Substitutions in a Minibinder Directed at a Bacterial Nucleotidyltransferase Domain

A tryptophan on one helix marked the binding site on the target, a bacterial nucleotidyltransferase domain-containing protein. Arginines and a valine shared that helix, and acidic residues lay on nearby strands and loops. A 64-residue minibinder faced the site with its second and third helices. All structures and effects described here were predicted by computation, and none was checked by experiment.

Target sequence: MVDATVMSAIRAYLDQVREAGIHVSRAVLFGSHARGQGGPDSDIDLVVIAPEFDPRPDRELVRRLWRVRATSDSRIEPIAAGVRQWEREDGSALLELARREGVEVG

Starting binder sequence: MTEEERAIEFIRRVARESKTLEEMERRFDLNVDEAGNIQVAYRTFYRLLKLPGGPEANFLRLKQ

Modelled complex:
């Protein structure tokens, strides 16, 4: 369902996030690519789940996610989530959408 | 005011205080806590720069 080149871009991005010191445990693709409706210009909406983001992501870690995309794939729009945060059903609209529609990757 | 509206207001202020796109990106990064929700702010910032016309044109629009 998800295009192989999109999956490859996500894996490369997550490898770079790990090299930047974030212990990614899971990642969830959502949005148009998760629905099989993404085109070449579509954003790659990606939840990055790691313990460093609990209880909530701080500025430096969020900046790091966005800086890494600049050297990998600029279509990637990362959303940081803690491991416990992801397991709780907290009220973030984007996280709720990802839980409902998302495809686990990486 | 929504988190997105707050982020836009912050981003426009940073744009107006900046002479170049590079300076706006630097000032945004340094001061993003002022925007409220930082994840909303980063997502909004890059979506605004990706609008048609390219990042430089969008920077100039934000300054208005």
């Amino acid at each position: 369902m998800v295009d192989a080149t999109v999956m490859s871009a996500i894996r490369a991005y997550l490898d770079q996030v790990r090299e930047a010191g974030i212990h990614v445990s899971r990642a969830v693709l959502f949005g148009s690519h998760a629905r099989g409706q993404g085109g070449p210009d579509s954003d790659i909406d990606l939840v990055v789940i790691a313990p460093e983001f609990d209880p909530r992501p701080d500025r430096e870690l969020v900046r790091r996610l966005w800086r890494v995309r600049a050297t990998s794939d600029s279509r990637i729009e990362p959303i940081a989530a803690g491991v416990r945060q992801w397991e709780r059903e907290d009220g973030s609209a984007l996280l709720e959408l990802a839980r409902r529609e998302g495809v686990e990757v990486g | 005011m929504t988190e997105e509206e707050r982020a836009i207001e912050f981003i426009r202020r940073v744009a107006r205080e900046s002479k170049t796109l590079e300076e706006m990106e630097r000032r945004f990064d340094l001061n993003v806590d002022e925007a409220g929700n930082i994840q909303v702010a980063y997502r909004t910032f890059y979506r605004l720069l990706k609008l048609p016309g390219g990042p430089e044109a969008n920077f100039l629009r934000l300054k208005q």

Each round was compared with the current lead, initially the starting binder. Below, binder residues are spelled out, and target residues take three-letter names.

Round 1 changed tyrosine 42 to isoleucine in the third helix, where the ring had rested against the target's Val62, Arg63 and Trp66. Predicted affinity decreased. Isoleucine reached the same three residues, but its smaller, branched side chain probably covered them less well.

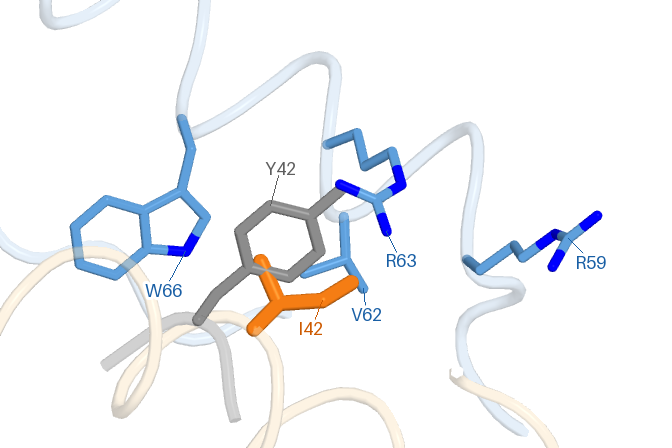
Tyrosine 42 to isoleucine beside Val62, Arg63 and Trp66, with the old side chain gray, the new one orange and target residues blue. These views use one predicted model apiece and draw its polar contacts as dashes; the description keeps to bonds found in a majority of the models.

Round 2 took leucine 30 to valine in the second helix, at a position joined to Arg59 by a backbone hydrogen bond. The substitution was predicted to be neutral and was not kept. The bond persisted, as suits a contact made through the main chain.

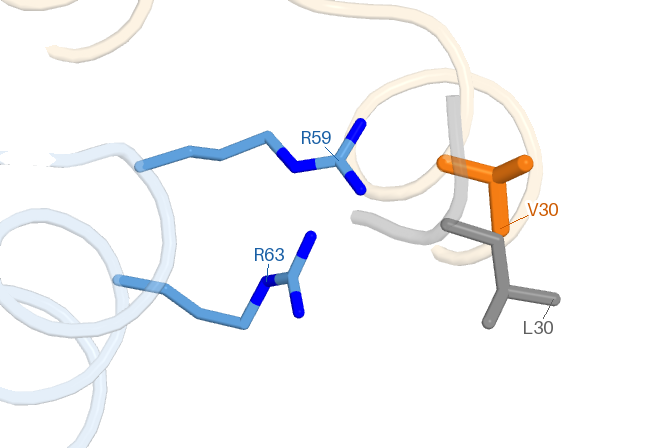
Leucine 30 to valine, near target Arg59 and Arg63.

Round 3 paired two third-helix substitutions, arginine 43 to lysine and arginine 47 to asparagine. The first arginine had formed a salt bridge with Glu77 and touched Leu94, while the second had bridged Asp43, Asp45 and Glu77. The pair was expected to hurt. Lysine paired with Asp45 and Glu77 and met Trp66, but the short, uncharged asparagine only grazed Glu77, a plausible source of the loss.

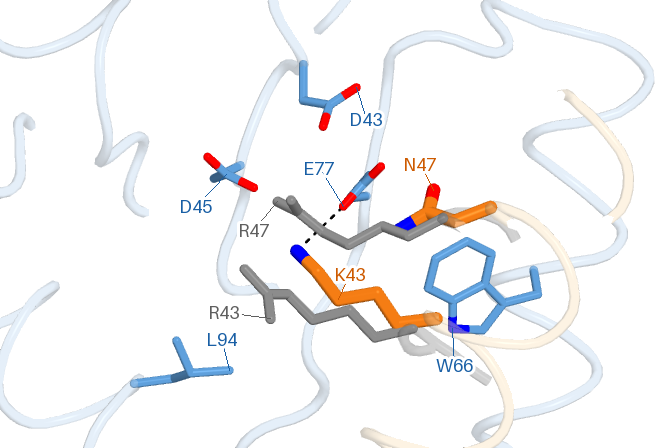
Arginine 43 to lysine and arginine 47 to asparagine, among target Asp43, Asp45 and Glu77.

In round 4, valine 32 to glutamine altered a second-helix contact with Arg59, and arginine 47 to glutamate altered the partner of the three acids. Predicted affinity fell. Glutamine hardly reached Arg59 or Arg63, and glutamate put a negative charge beside Asp43 and Glu77, probably turning attraction into repulsion.

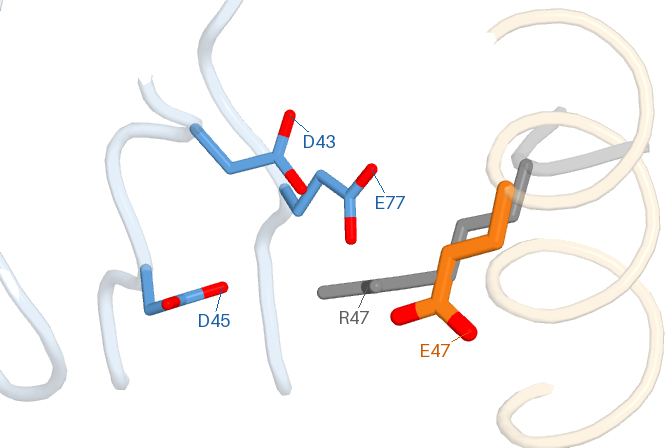
Arginine 47 to glutamate, facing target Asp43, Asp45 and Glu77.

Round 5 combined aspartate 33 to arginine with glutamine 39 to asparagine. The aspartate had paired with Arg59; the glutamine had touched Val62, Ile79 and Ala80 and hydrogen-bonded to the Ala80 backbone. Predicted affinity increased, and this design became the current lead. Arginine bridged to Asp58, though it lay against the like-charged Arg59. Asparagine gave up Val62 but kept the strand contacts, suggesting that a shorter amide sufficed. Neither substitution could be credited alone.

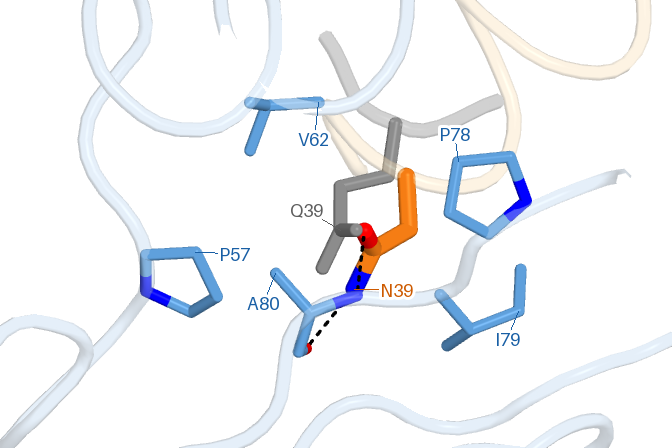
Glutamine 39 to asparagine, with target Val62, Ile79 and Ala80.

Round 6 changed aspartate 29 to alanine in the second helix. In the current lead, the aspartate had a salt bridge and close contact with Arg63, and a backbone hydrogen bond to Arg59. The substitution was predicted to be beneficial and was carried forward. Alanine still touched Arg63, and leucine 30 regained the backbone bond to Arg59 that it had lost in round 5. Alanine's preference for helices may have outweighed the lost charge pair.

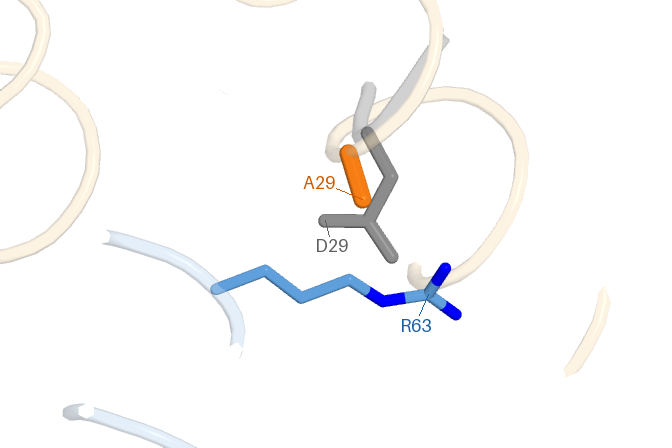
Aspartate 29 to alanine, next to target Arg63.

Round 7 tried leucine 30 to methionine, again at the backbone link to Arg59. Predicted affinity was essentially unchanged, and leucine stayed. Methionine kept the bond, further suggesting that this side chain mattered little.

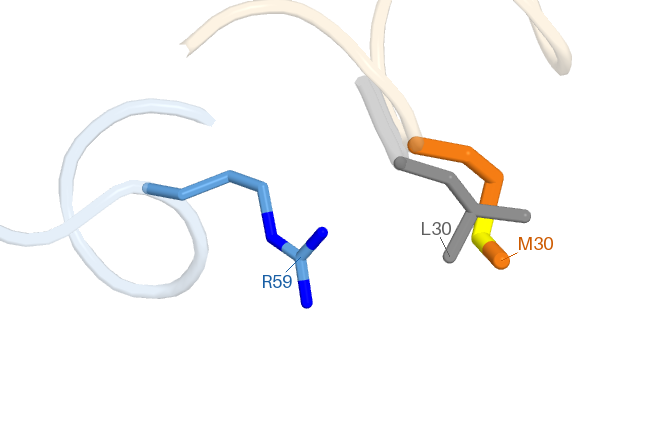
Leucine 30 to methionine, beside target Arg59.

Round 8 introduced leucine 30 to glutamate, valine 32 to proline and isoleucine 38 to phenylalanine. All three old residues had contacted Arg59, and the isoleucine, in the third helix, also Val62. The set was expected to hurt badly. Phenylalanine lay against Asp58, Arg59 and Val62, but positions 30 and 32 nearly lost Arg59. Proline, which lacks a backbone amide hydrogen, may have distorted the second helix.

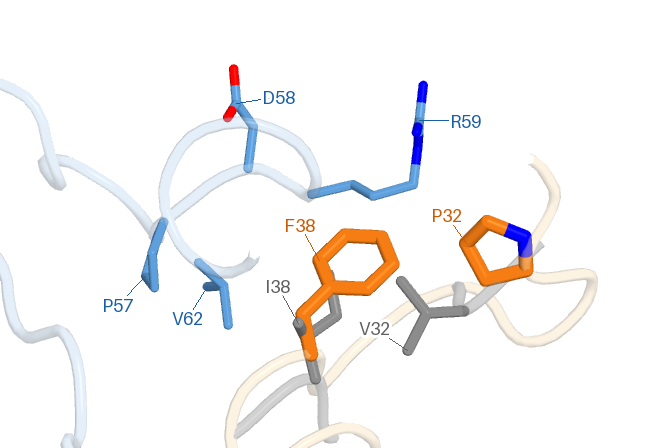
Isoleucine 38 to phenylalanine and valine 32 to proline, around target Asp58, Arg59 and Val62.

Round 9 joined isoleucine 38 to aspartate with tyrosine 46 to methionine, replacing one contact with Arg59 and Val62 and another with Trp66. Predicted affinity dropped sharply. The binder could no longer be placed reliably, so no new contacts could be read. A charge against Val62 or the loss of a ring against Trp66 might have been responsible.

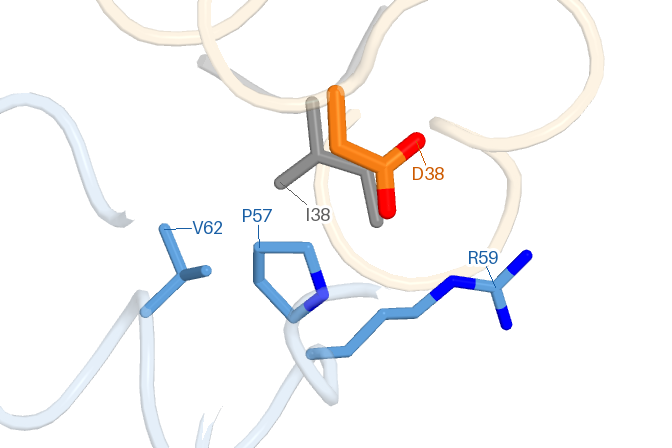
Isoleucine 38 to aspartate, with target Pro57, Arg59 and Val62.

Round 10 changed arginine 33 to glutamate, where the arginine had bridged Asp58 while sitting near Arg59. This was predicted to be neutral and was not adopted. Glutamate rested on Arg59 without a salt bridge, so losing an attraction may have offset relieving a repulsion.

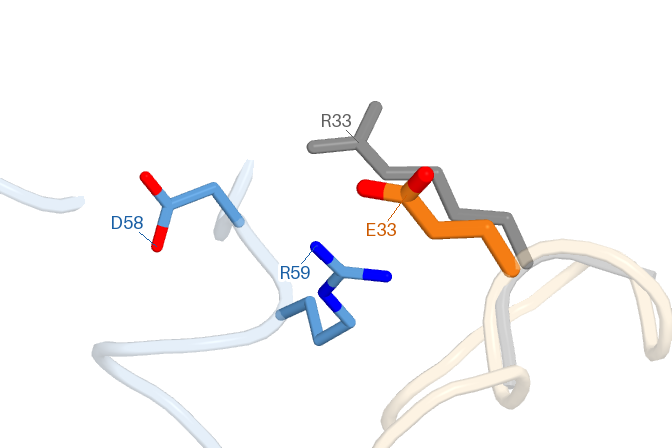
Arginine 33 to glutamate, near target Asp58 and Arg59.

Round 11 comprised arginine 33 to histidine, isoleucine 38 to glutamine and arginine 43 to glutamine. These residues had respectively bridged Asp58, touched Arg59 and Val62, and bridged Asp45 and Glu77 beside Leu94. The combination was predicted to be strongly deleterious. Histidine hydrogen-bonded to Arg59 and glutamine 38 to the Pro57 backbone, but glutamine 43 only brushed its neighbours. The new bonds apparently could not replace the lost salt bridges.

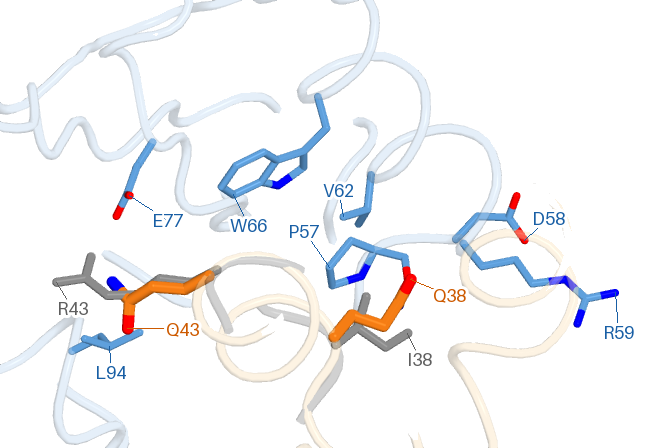
Arginine 43 and isoleucine 38 each to glutamine, with target Pro57, Arg59, Val62, Glu77 and Leu94.

Round 12 made the single substitution arginine 43 to glutamate, at the contact with Asp45, Glu77 and Leu94. Predicted affinity decreased greatly. No dependable binding arrangement emerged, most likely because the acidic patch repelled another carboxylate.

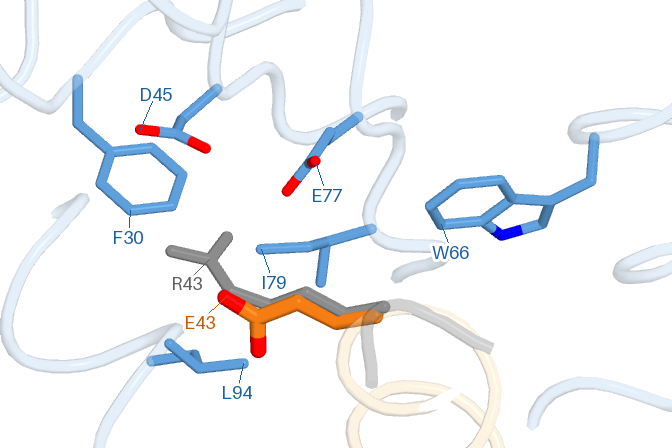
Arginine 43 to glutamate, with target Asp45, Glu77 and Leu94.

In round 13, tyrosine 42 to glycine removed the side chain lying across Val62, Arg63 and Trp66. This was expected to hurt severely. The binder's placement became uncertain; glycine presumably left the surface uncovered and may also have loosened the third helix.

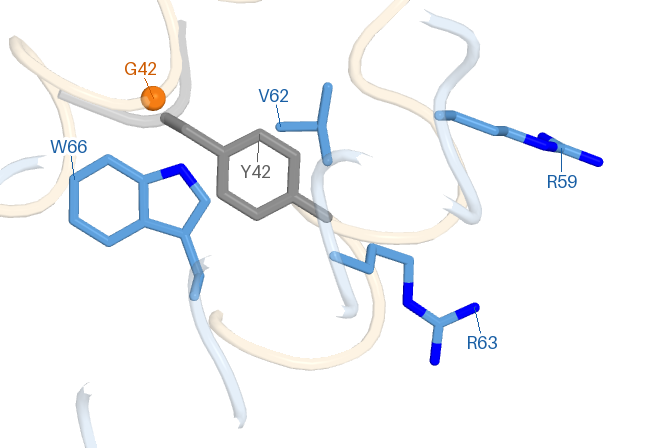
Tyrosine 42 to glycine, opposite target Val62, Arg63 and Trp66.

Round 14 brought together asparagine 31 to valine, arginine 43 to lysine and lysine 50 to arginine. The asparagine had no stable target contact, the arginine had met Asp45, Glu77 and Leu94, and the lysine had bridged Asp43 and Glu77 near Arg69. A large decrease in affinity was predicted. Valine also stayed clear of the target, and both basic replacements kept their salt bridges. However, position 43 lost Leu94, and the unaltered arginine 47 lost its bridges to Asp43 and Asp45, suggesting that side-chain shape mattered alongside charge.

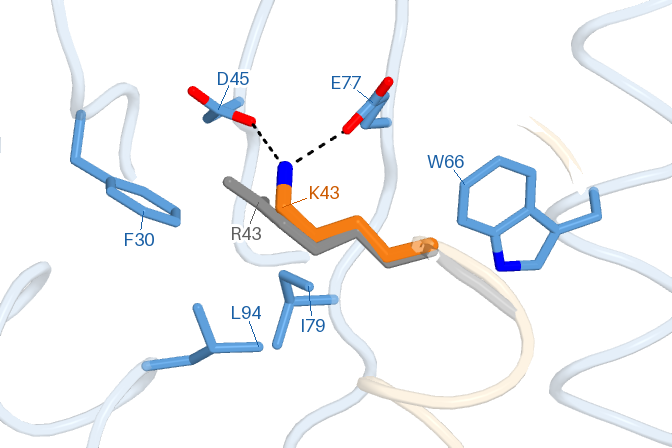
Arginine 43 to lysine, with target Asp45, Glu77 and Leu94.

Round 15 applied alanine 29 to valine, valine 32 to leucine and arginine 43 to glutamine. The old residues had touched Arg63, Arg59, and Asp45, Glu77 and Leu94, respectively. The set was predicted to be highly deleterious. The first two contacts survived, whereas glutamine retained only Leu94, again implicating the charge at position 43.

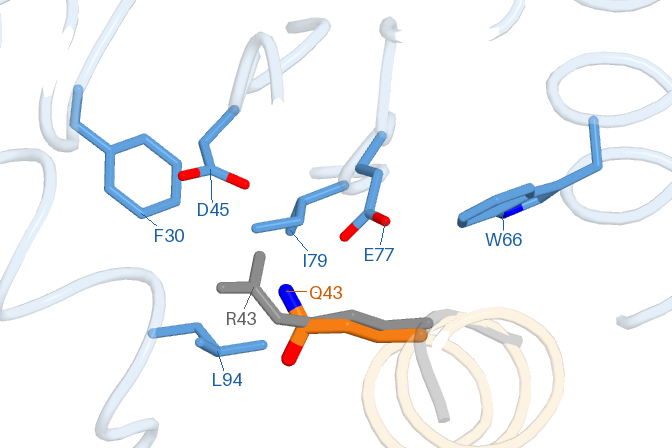
Arginine 43 to glutamine, with target Asp45, Glu77 and Leu94.

Round 16 combined leucine 30 to glutamate, arginine 33 to glutamate and isoleucine 38 to leucine. All three had lain by Arg59, with the arginine also bridging Asp58 and the isoleucine touching Val62. Together they were expected to help, and the design became the current lead. Glutamate 30 kept the backbone bond, glutamate 33 rested on Arg59, and leucine added Asp58 to the contacts of position 38. Since glutamate 33 alone had been predicted neutral, the gain may have come from leucine's fit, added negative charge near Arg59, or both.

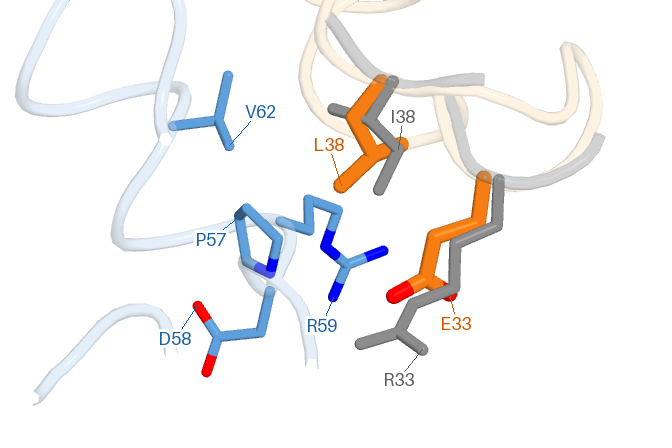
Isoleucine 38 to leucine and arginine 33 to glutamate, around target Asp58, Arg59 and Val62.

Round 17 tested valine 32 to proline, glutamate 33 to tyrosine and arginine 47 to glutamate. The first two had leaned on Arg59, and the arginine had bridged Asp43, Asp45 and Glu77. Predicted affinity fell steeply. Proline still touched Arg59, tyrosine found no lasting partner, and glutamate faced Asp43 and Glu77. Repulsion probably contributed, as in round 4, perhaps compounded by proline in the helix.

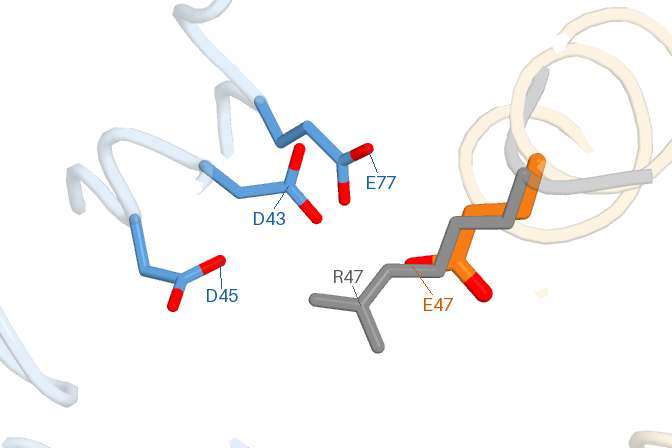
Arginine 47 to glutamate, near target Asp43, Asp45 and Glu77.

Round 18 introduced glutamate 30 to lysine, leucine 38 to methionine and asparagine 39 to histidine. The glutamate had made the backbone bond to Arg59, the leucine had touched Asp58, Arg59 and Val62, and the asparagine had bonded to the Ala80 backbone beside Ile79. These substitutions were expected to hurt greatly. Lysine kept its bond, methionine lost Asp58, and histidine bonded to the Pro78 backbone instead. Arginine 43 lost both salt bridges and Leu94, so the bulkier histidine one turn away may have displaced it.

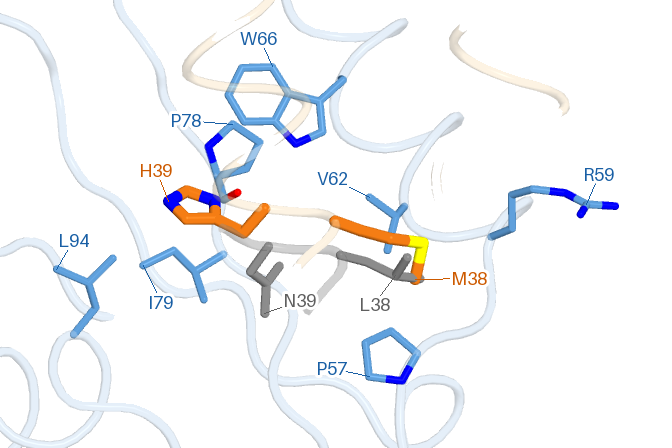
Leucine 38 to methionine and asparagine 39 to histidine, with target Arg59, Val62, Pro78 and Ile79.

The round 16 design was the best overall, with a confidently modelled interface and far higher predicted affinity than the start. It carried alanine 29, glutamate 30, glutamate 33, leucine 38 and asparagine 39.

Final binder sequence: MTEEERAIEFIRRVARESKTLEEMERRFAENVEEAGNLNVAYRTFYRLLKLPGGPEANFLRLKQ

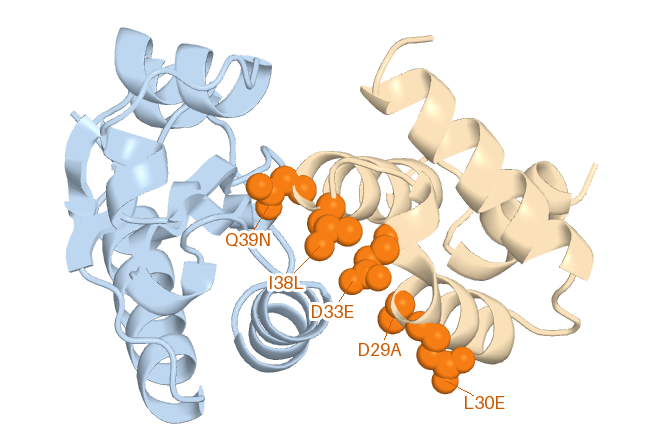
The final complex, with the target pale blue, the binder pale orange and side chains that differ from the start as orange spheres.

For this target, the predictions favored a third helix presenting arginines 43 and 47 and lysine 50 to the acidic patch of Asp43, Asp45 and Glu77. They favored tyrosine 42 across Val62, Arg63 and Trp66, with tyrosine 46 also on Trp66, although the latter was never varied alone. The best design placed an aliphatic residue at 38 against Val62 and a short amide at 39 against the Ala80 backbone. On the second helix, alanine was preferred to aspartate at 29, while positions 30 and 33 tolerated several side chains. The predictions argued against acidic or uncharged residues at 43 and 47 and smaller residues at 42. Less certainly, since these came only in combinations, they disfavored lysine at 43, proline at 32, polar residues at 38 and histidine at 39.